Q: What is the target, and where does the binder sit?

A: It is a bacterial transcriptional regulator of the Crp/Fnr family. The binder, a nanobody, is modelled against a largely hydrophobic helical surface bordered by strands, loops and charged residues.

Q: The target sequence is: MSAREVQSFLKHSPVFASLPAREIETLSAVVSEDSFRARDYVFMEGDPSLSLCIVKSGRVKIVRHSRAGKDVVLELLGPGELFGGVAVIEKRPYPASAQATEPSVILKLPADAVIGLSERYPTVIKEMALMIGRRLRAAHDSVKSLAVDPVEARLASTLIRLGEREGTRSRQGLTLPFHLTRQGLADMTGTTVETTIRVLSRWLKDGLILDEGGRLILTDLESLRALAQGEEA

The starting nanobody is: EVQLVESGGGLVKPGGSLRLSCAASGFTISSYFMFWFRQAPGKEREFVSAITWSGDTVYADSVKGRFTISRDNAKNSLYLQMNSLRAEDTAVYYCVTVSGAGVIGGAYWGQGTLVTVSS

Computed backbone of the complex, before any changes:
Amino acid sequence: MSAREVQSFLKHSPVFASLPAREIETLSAVVSEDSFRARDYVFMEGDPSLSLCIVKSGRVKIVRHSRAGKDVVLELLGPGELFGGVAVIEKRPYPASAQATEPSVILKLPADAVIGLSERYPTVIKEMALMIGRRLRAAHDSVKSLAVDPVEARLASTLIRLGEREGTRSRQGLTLPFHLTRQGLADMTGTTVETTIRVLSRWLKDGLILDEGGRLILTDLESLRALAQGEEA
Amino acid sequence: EVQLVESGGGLVKPGGSLRLSCAASGFTISSYFMFWFRQAPGKEREFVSAITWSGDTVYADSVKGRFTISRDNAKNSLYLQMNSLRAEDTAVYYCVTVSGAGVIGGAYWGQGTLVTVSS
Repeated sequence: MSAREVQSFLKHSPVFASLPAREIETLSAVVSEDSFRARDYVFMEGDPSLSLCIVKSGRVKIVRHSRAGKDVVLELLGPGELFGGVAVIEKRPYPASAQATEPSVILKLPADAVIGLSERYPTVIKEMALMIGRRLRAAHDSVKSLAVDPVEARLASTLIRLGEREGTRSRQGLTLPFHLTRQGLADMTGTTVETTIRVLSRWLKDGLILDEGGRLILTDLESLRALAQGEEA
Repeated sequence: EVQLVESGGGLVKPGGSLRLSCAASGFTISSYFMFWFRQAPGKEREFVSAITWSGDTVYADSVKGRFTISRDNAKNSLYLQMNSLRAEDTAVYYCVTVSGAGVIGGAYWGQGTLVTVSS
């Protein structure tokens, strides 16, 4: 591991570039380097956020895994780009998986070193906010609908699948199985029961579903399919 | 669960002021990066301002010195004070948060509030 090469990468990162040379030297001494083949995972969704990562060479995709088995690609990252750093700073698990799309070399900065720097140097946090803003702008042309919540799309997709597989057709629509609980739906869609209740309540008010004796009826399948399609990638 | 509702837009003359509000629900805004973006007619959306969970603020060059981002953690609300407004500030303004990790797919956008600067 070349200390000069690592220092050069850090000096050219907007997040770290303005740090004093001594801090760059200290940080470079604790950086580790890992190699990955195509399709190898750098980290998985839900893993402890132990490192801020930088692509030294190669390319990494950021993905969310859907319950339907399809991956949703959120970002493609190339040399010099950082990932995982916000999870580190927020002290939260990684919210998505990172997977090499080709042979890649990843620099890993330990979480405690990054957190310590962010506490001493406000520029670290400010530059991360600017980086996030640039990524949000770059992805904006594929903008999510203002009305479409990823949880709503997952709930709609789940209800449609359950209704088509296990439901009963009636005059009012597609009736779901009797024991389908709000907690069960929350578990199946990776969300909280509170969120599930809120979304279902809105759909009841809007006439997309009915609740008869604890059983859900999908009354507007076309609207529900439209919501579900907002998550297909 | 996550909802962002902007308000406070309207018609204002050049040189005037407006204060935009964003009411957040389903999460605690003090734990996340919060943003204002805007989109003028026929243009791409652009970054306006951000506030970090630690309270540090960032501004686009075009609004620096005129706009001030702030938050009220007790009300779970984000604000944008816009002073010395110009015609080029005419846009739909969006409140945005990035859930969890700053990954694009985790971003939540409000419905927007229209600001029109016209004589």

How should I read the results?

A: Every structure, and every call on whether binding rises, falls or holds, is computed rather than measured. Numbering runs sequentially along each chain, not by an antibody scheme. Each variant edits the incumbent, the best nanobody so far.

Q: In CDR3, I104 rests against target E75 and A139, G105 grazes target L74, and Y108 has no steady partner. Does I104L+G105K+Y108W improve predicted binding, or is it a liability?

A: It's a predicted liability, so the starting design stays. The variant cannot be placed reliably on the target, leaving no contacts to explain why.

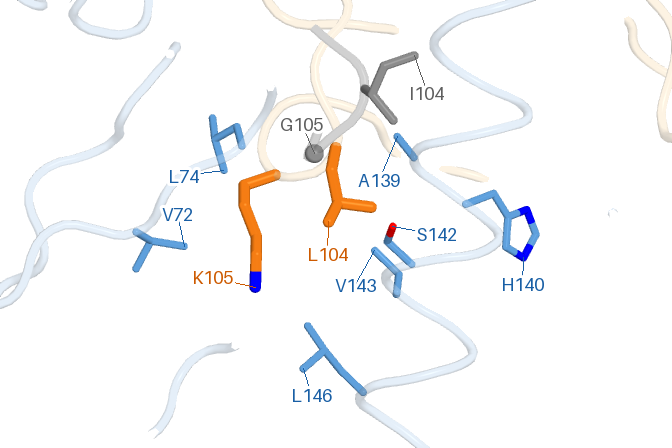
I104L+G105K near target L74, A139 and H140, with old side chains gray, new ones orange and target residues blue. Dashes in these pictures mark polar contacts in a single prediction; the text follows the consensus of the predictions, so the two can differ.

Q: F33 in CDR1 contacts target V86 and I132, while A107 skims target L136. What's the verdict on F33V+I104V+A107T, which also shortens I104?

A: Unfavorable: much weaker predicted binding, with no dependable pose. Shrinking two hydrophobic side chains may cost packing, but no edit can be blamed alone.

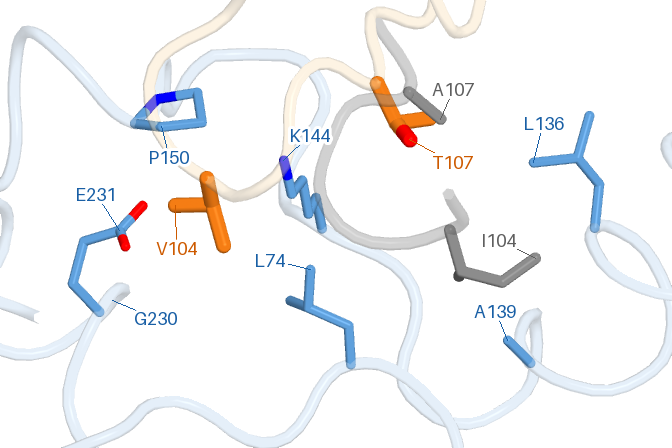
I104V+A107T overlaid on the earlier pose, near target L74, L136 and A139.

Q: F35 meets target I132, V58 in CDR2 meets target K126 and L130, and G102 brushes target E75. Is F35Y+V58I+G102R modelled as a stronger binder than the incumbent, or a weaker one?

A: A far weaker one, by prediction. Its placement is uncertain, so crowding by the larger side chains is only a guess.

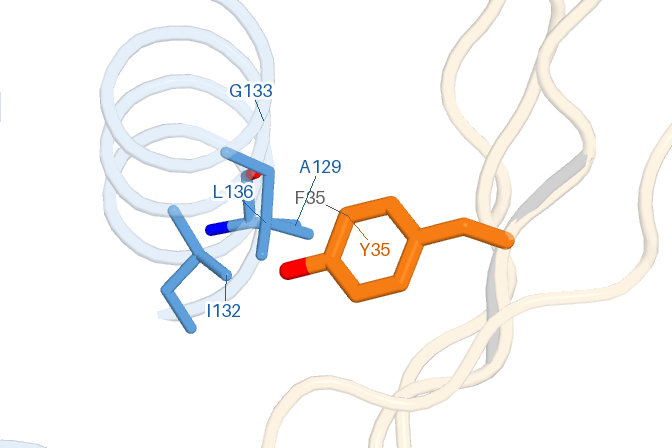
F35Y overlaid on the earlier pose, near target A129, I132, G133 and L136.

Q: T57 only grazes target K126, and Y108 lacks a lasting contact. Is T57S+Y108M predicted to bind less well than the incumbent?

A: No, comparable binding is expected, and the incumbent stays. S57 still grazes target K126 and M108 finds no steady partner, suggesting that both positions are peripheral.

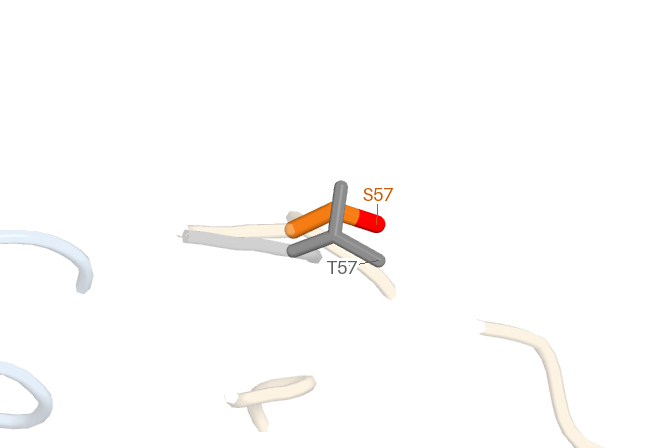
T57S, with no target residue close enough to be drawn.

Q: In CDR2, W53 lies against target I89, and D56 brushes target I125. Does W53Q+D56I help computed binding or hurt it?

A: It improves predicted binding and becomes the incumbent. Q53 keeps the contact with target I89 and adds a hydrogen bond to its backbone, while I56 has no steady contact in this model. Elsewhere, framework E44 reaches target R137, and R45 loses its hydrogen bond to target H140. An amide may suit that backbone better than a bulky ring does, though neither edit is tested alone.

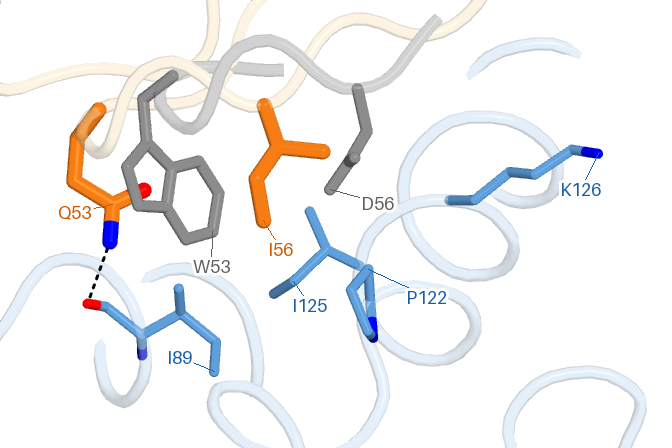
W53Q+D56I near target I89, P122, I125 and K126.

Q: V58 now contacts target K126. A101 sits against target P95 and shares a backbone hydrogen bond with target G84. What's the binding verdict on V58Y+A101M?

A: Unfavorable: binding is computed to be far weaker, and no trustworthy pose emerges. One of the larger side chains may not fit, but there are no contacts to confirm it.

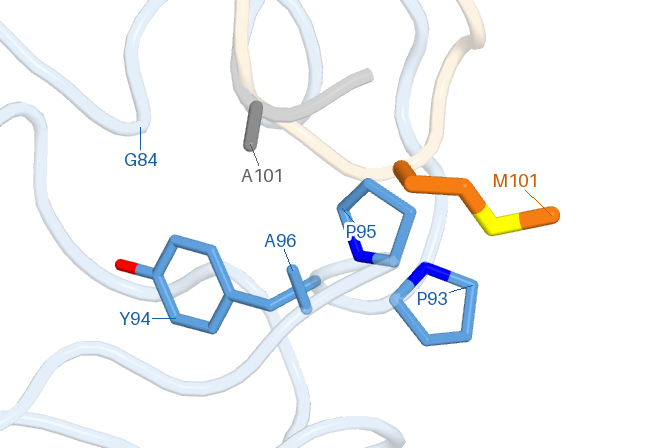
A101M overlaid on the earlier pose, near target G84, P95 and A96.

Q: Next to A101, G102 lightly touches target E75, V86 and R135. Which better describes the prediction for A101K+G102E, stronger or weaker?

A: Neither; it is predicted to bind about equally and isn't kept. The pose shifts, K101 only grazes target R64, and E102 has no stable partner. Backbone hydrogen bonds to target G84 and A87 disappear, so the contacts don't explain the tie.

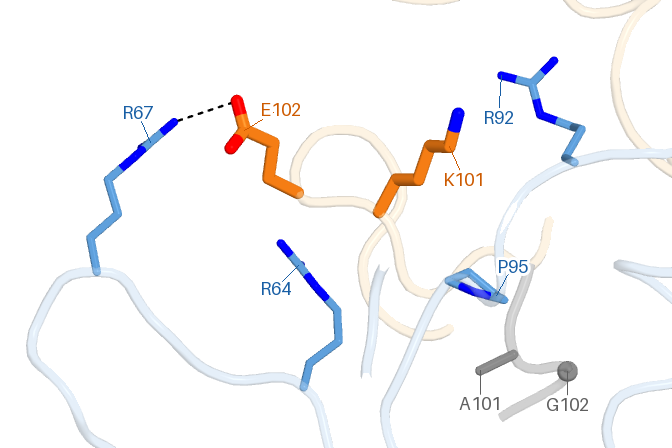
A101K+G102E near target R64, R67, R92 and P95.

Q: F35 presses against target A129 and I132, G100 bonds backbone to backbone with target A87, and G105 skims target L74. Is F35D+G100T+G105Y expected to bind less well?

A: Yes, much weaker binding is predicted, with no reliable placement. Burying a carboxylate against hydrophobic residues is a plausible cause, although replacing the glycines could also distort CDR3.

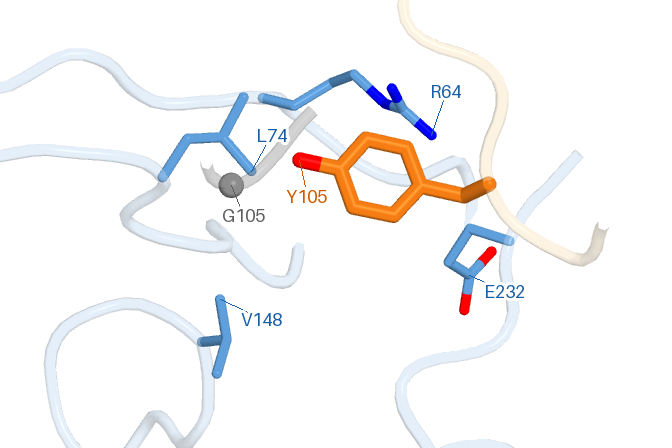
G105Y overlaid on the earlier pose, near target R64 and L74.

Q: G102 has only those light contacts, and G106 brushes target L74. Is G102S+G106D an improvement or a liability?

A: Neither; it's neutral in the prediction, and the incumbent holds. D106 forms a salt bridge with target R64, while S102 makes no lasting contact. The bridge may only just repay the cost of shedding water and glycine's flexibility.

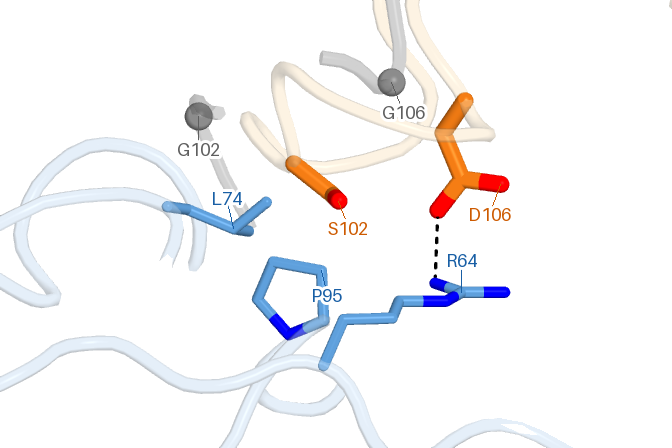
G102S+G106D near target R64, L74 and P95.

Q: Y32 leans on target E90 and R92, and S99 on target P95. What's the verdict on Y32R+S99E?

A: Favorable: stronger predicted binding, making this the incumbent. R32 keeps both contacts and forms a salt bridge with target E90, though it sits near the like-charged R92. E99 stays against target P95, and its backbone hydrogen-bonds to target R92. The new polar contacts probably outweigh the repulsion.

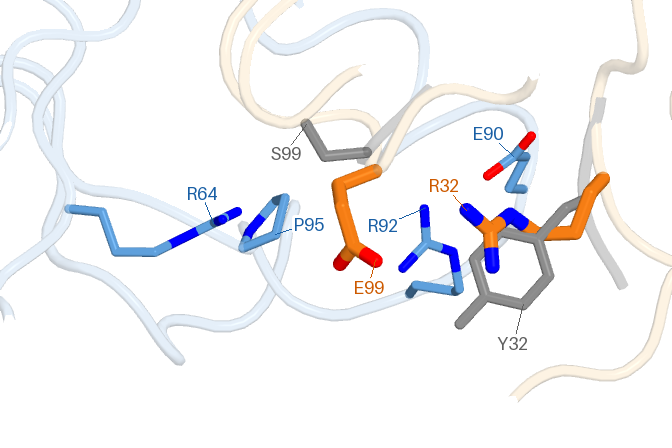
Y32R+S99E near target R64, E90, R92 and P95.

Q: I104 now contacts target E75, R135, L136 and A139, with its backbone bonded to E75. G106 grazes target R64 and L74, and A107 target L136. Is I104Q+G106Q+A107W predicted to be stronger or weaker than the incumbent?

A: It is modelled as far weaker. Q104 touches target L74, E75 and A139 but loses R135, L136 and the hydrogen bond. Q106 skims target R64, and W107 reaches target I132 and L136. Meanwhile R32 loses its salt bridge, and F33 loses target I89 and I125. The altered CDR3 may unseat CDR1, so a local gain in contact can mislead.

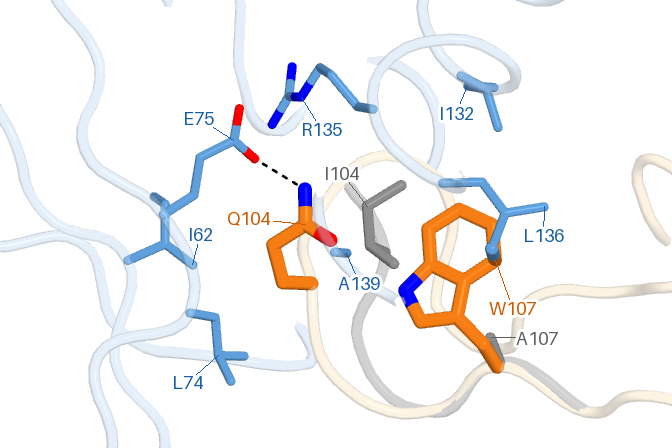
I104Q+A107W near target L74, E75, I132, L136 and A139.

Q: F33 now spans target V86, I89, E90, I125 and I132, and I104 sits as before. Is F33L+I104V predicted to bind the target less well?

A: No, comparable binding is expected, so the incumbent remains. L33 retains only target V86 and E90, and V104 loses target L136, but both keep their backbone hydrogen bonds. The pose shifts, and new contacts from binder F47, T52 and I56 may compensate.

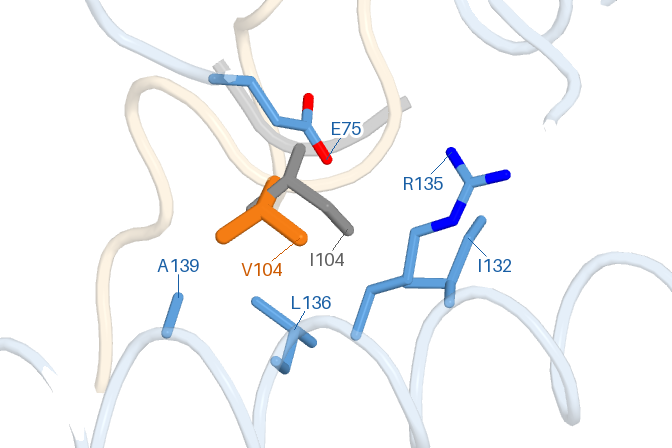
I104V near target E75, R135, L136 and A139.

Q: R32 pairs with target E90, and G102 brushes target I62, F83, G84 and V86. Does R32Y+G102L improve modelled binding, or is it a liability?

A: It's a predicted liability and is dropped. L102 gains contact with target L82, F83 and R135, but Y32 touches only target R92, and E99 leaves target P95. Losing the salt bridge is a likely contributor, though leucine may also disturb the loop.

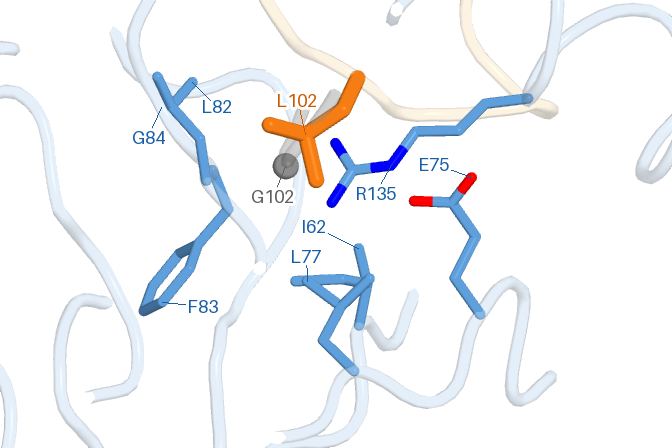
G102L near target I62, L82, F83, G84 and R135.

Q: R32 still has its bridge, T52 contacts target I125, and V103 contacts target M131, I132 and R135. What's the verdict on R32K+T52N+V103N?

A: Favorable: binding is computed to be stronger, and this becomes the incumbent. K32 preserves the bridge, and N52 stays on target I125. N103 keeps target M131 and R135, hydrogen-bonds to the backbone of target L82, and bonds through its own backbone to target E75. These bonds may anchor CDR3, although V103N isn't tested alone.

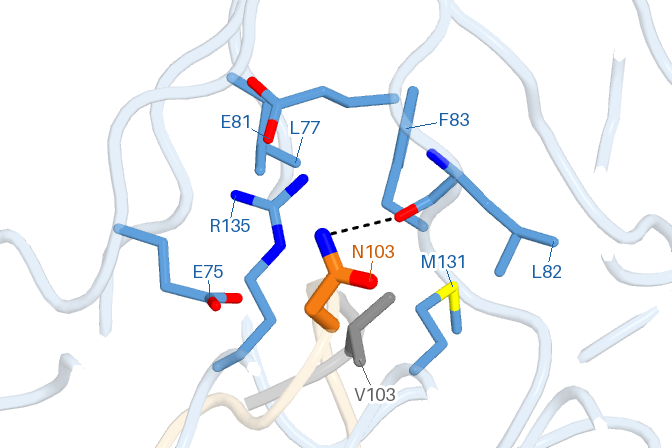
V103N near target E75, L82, M131 and R135.

Q: K32 pairs with target E90, F35 covers target A129, I132 and L136, and T57 grazes target K126. Is K32N+F35E+T57V computed to be a stronger binder or a weaker one?

A: A much weaker one is predicted, without a credible pose. Removing the charge that pairs with target E90 and putting an acid on the hydrophobic helix could both contribute.

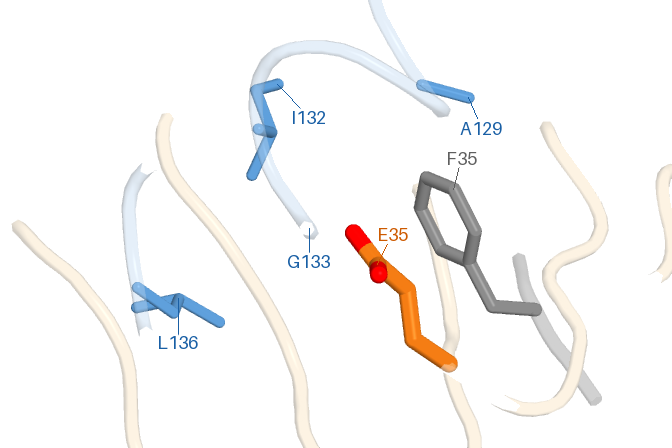
F35E near target A129, I132, G133 and L136.

Q: Which design is best overall?

A: The one carrying Y32K+T52N+W53Q+D56I+S99E+V103N. It is predicted to bind far better than the start, and its interface is modelled with confidence.

Its sequence is: EVQLVESGGGLVKPGGSLRLSCAASGFTISSKFMFWFRQAPGKEREFVSAINQSGITVYADSVKGRFTISRDNAKNSLYLQMNSLRAEDTAVYYCVTVEGAGNIGGAYWGQGTLVTVSS

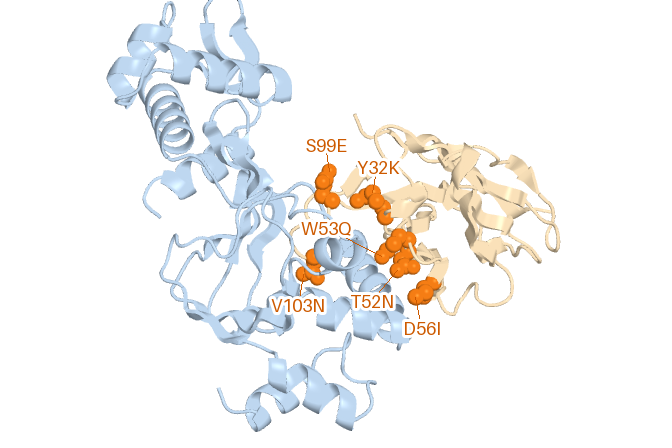
The final complex, with the target pale blue, the binder pale orange and side chains that differ from the start as orange spheres.

Q: What does this target want from a binder?

A: The predictions favor a hydrophobic center, with binder F33, F35, F37, F47, I56, V58, V98 and I104 covering the target's helical face around I125, L130, I132 and L136. Leucine at 33 together with valine at 104 is tolerated.

Around that center, they favor matched polar groups: lysine or arginine at 32 for target E90, framework E44 for target R137, and amides at 53 and 103 for the backbones of target I89 and L82. Binder E99 and A101 lie against target P95, while the CDR3 backbone from 101 to 105 hydrogen-bonds to target G84 and E75.

They disfavor variants that replace F35, remove the positive charge at 32, enlarge V58, or combine a polar residue at 104 with a bulky one at 107. Because every variant combines edits, these preferences for single positions remain inferences.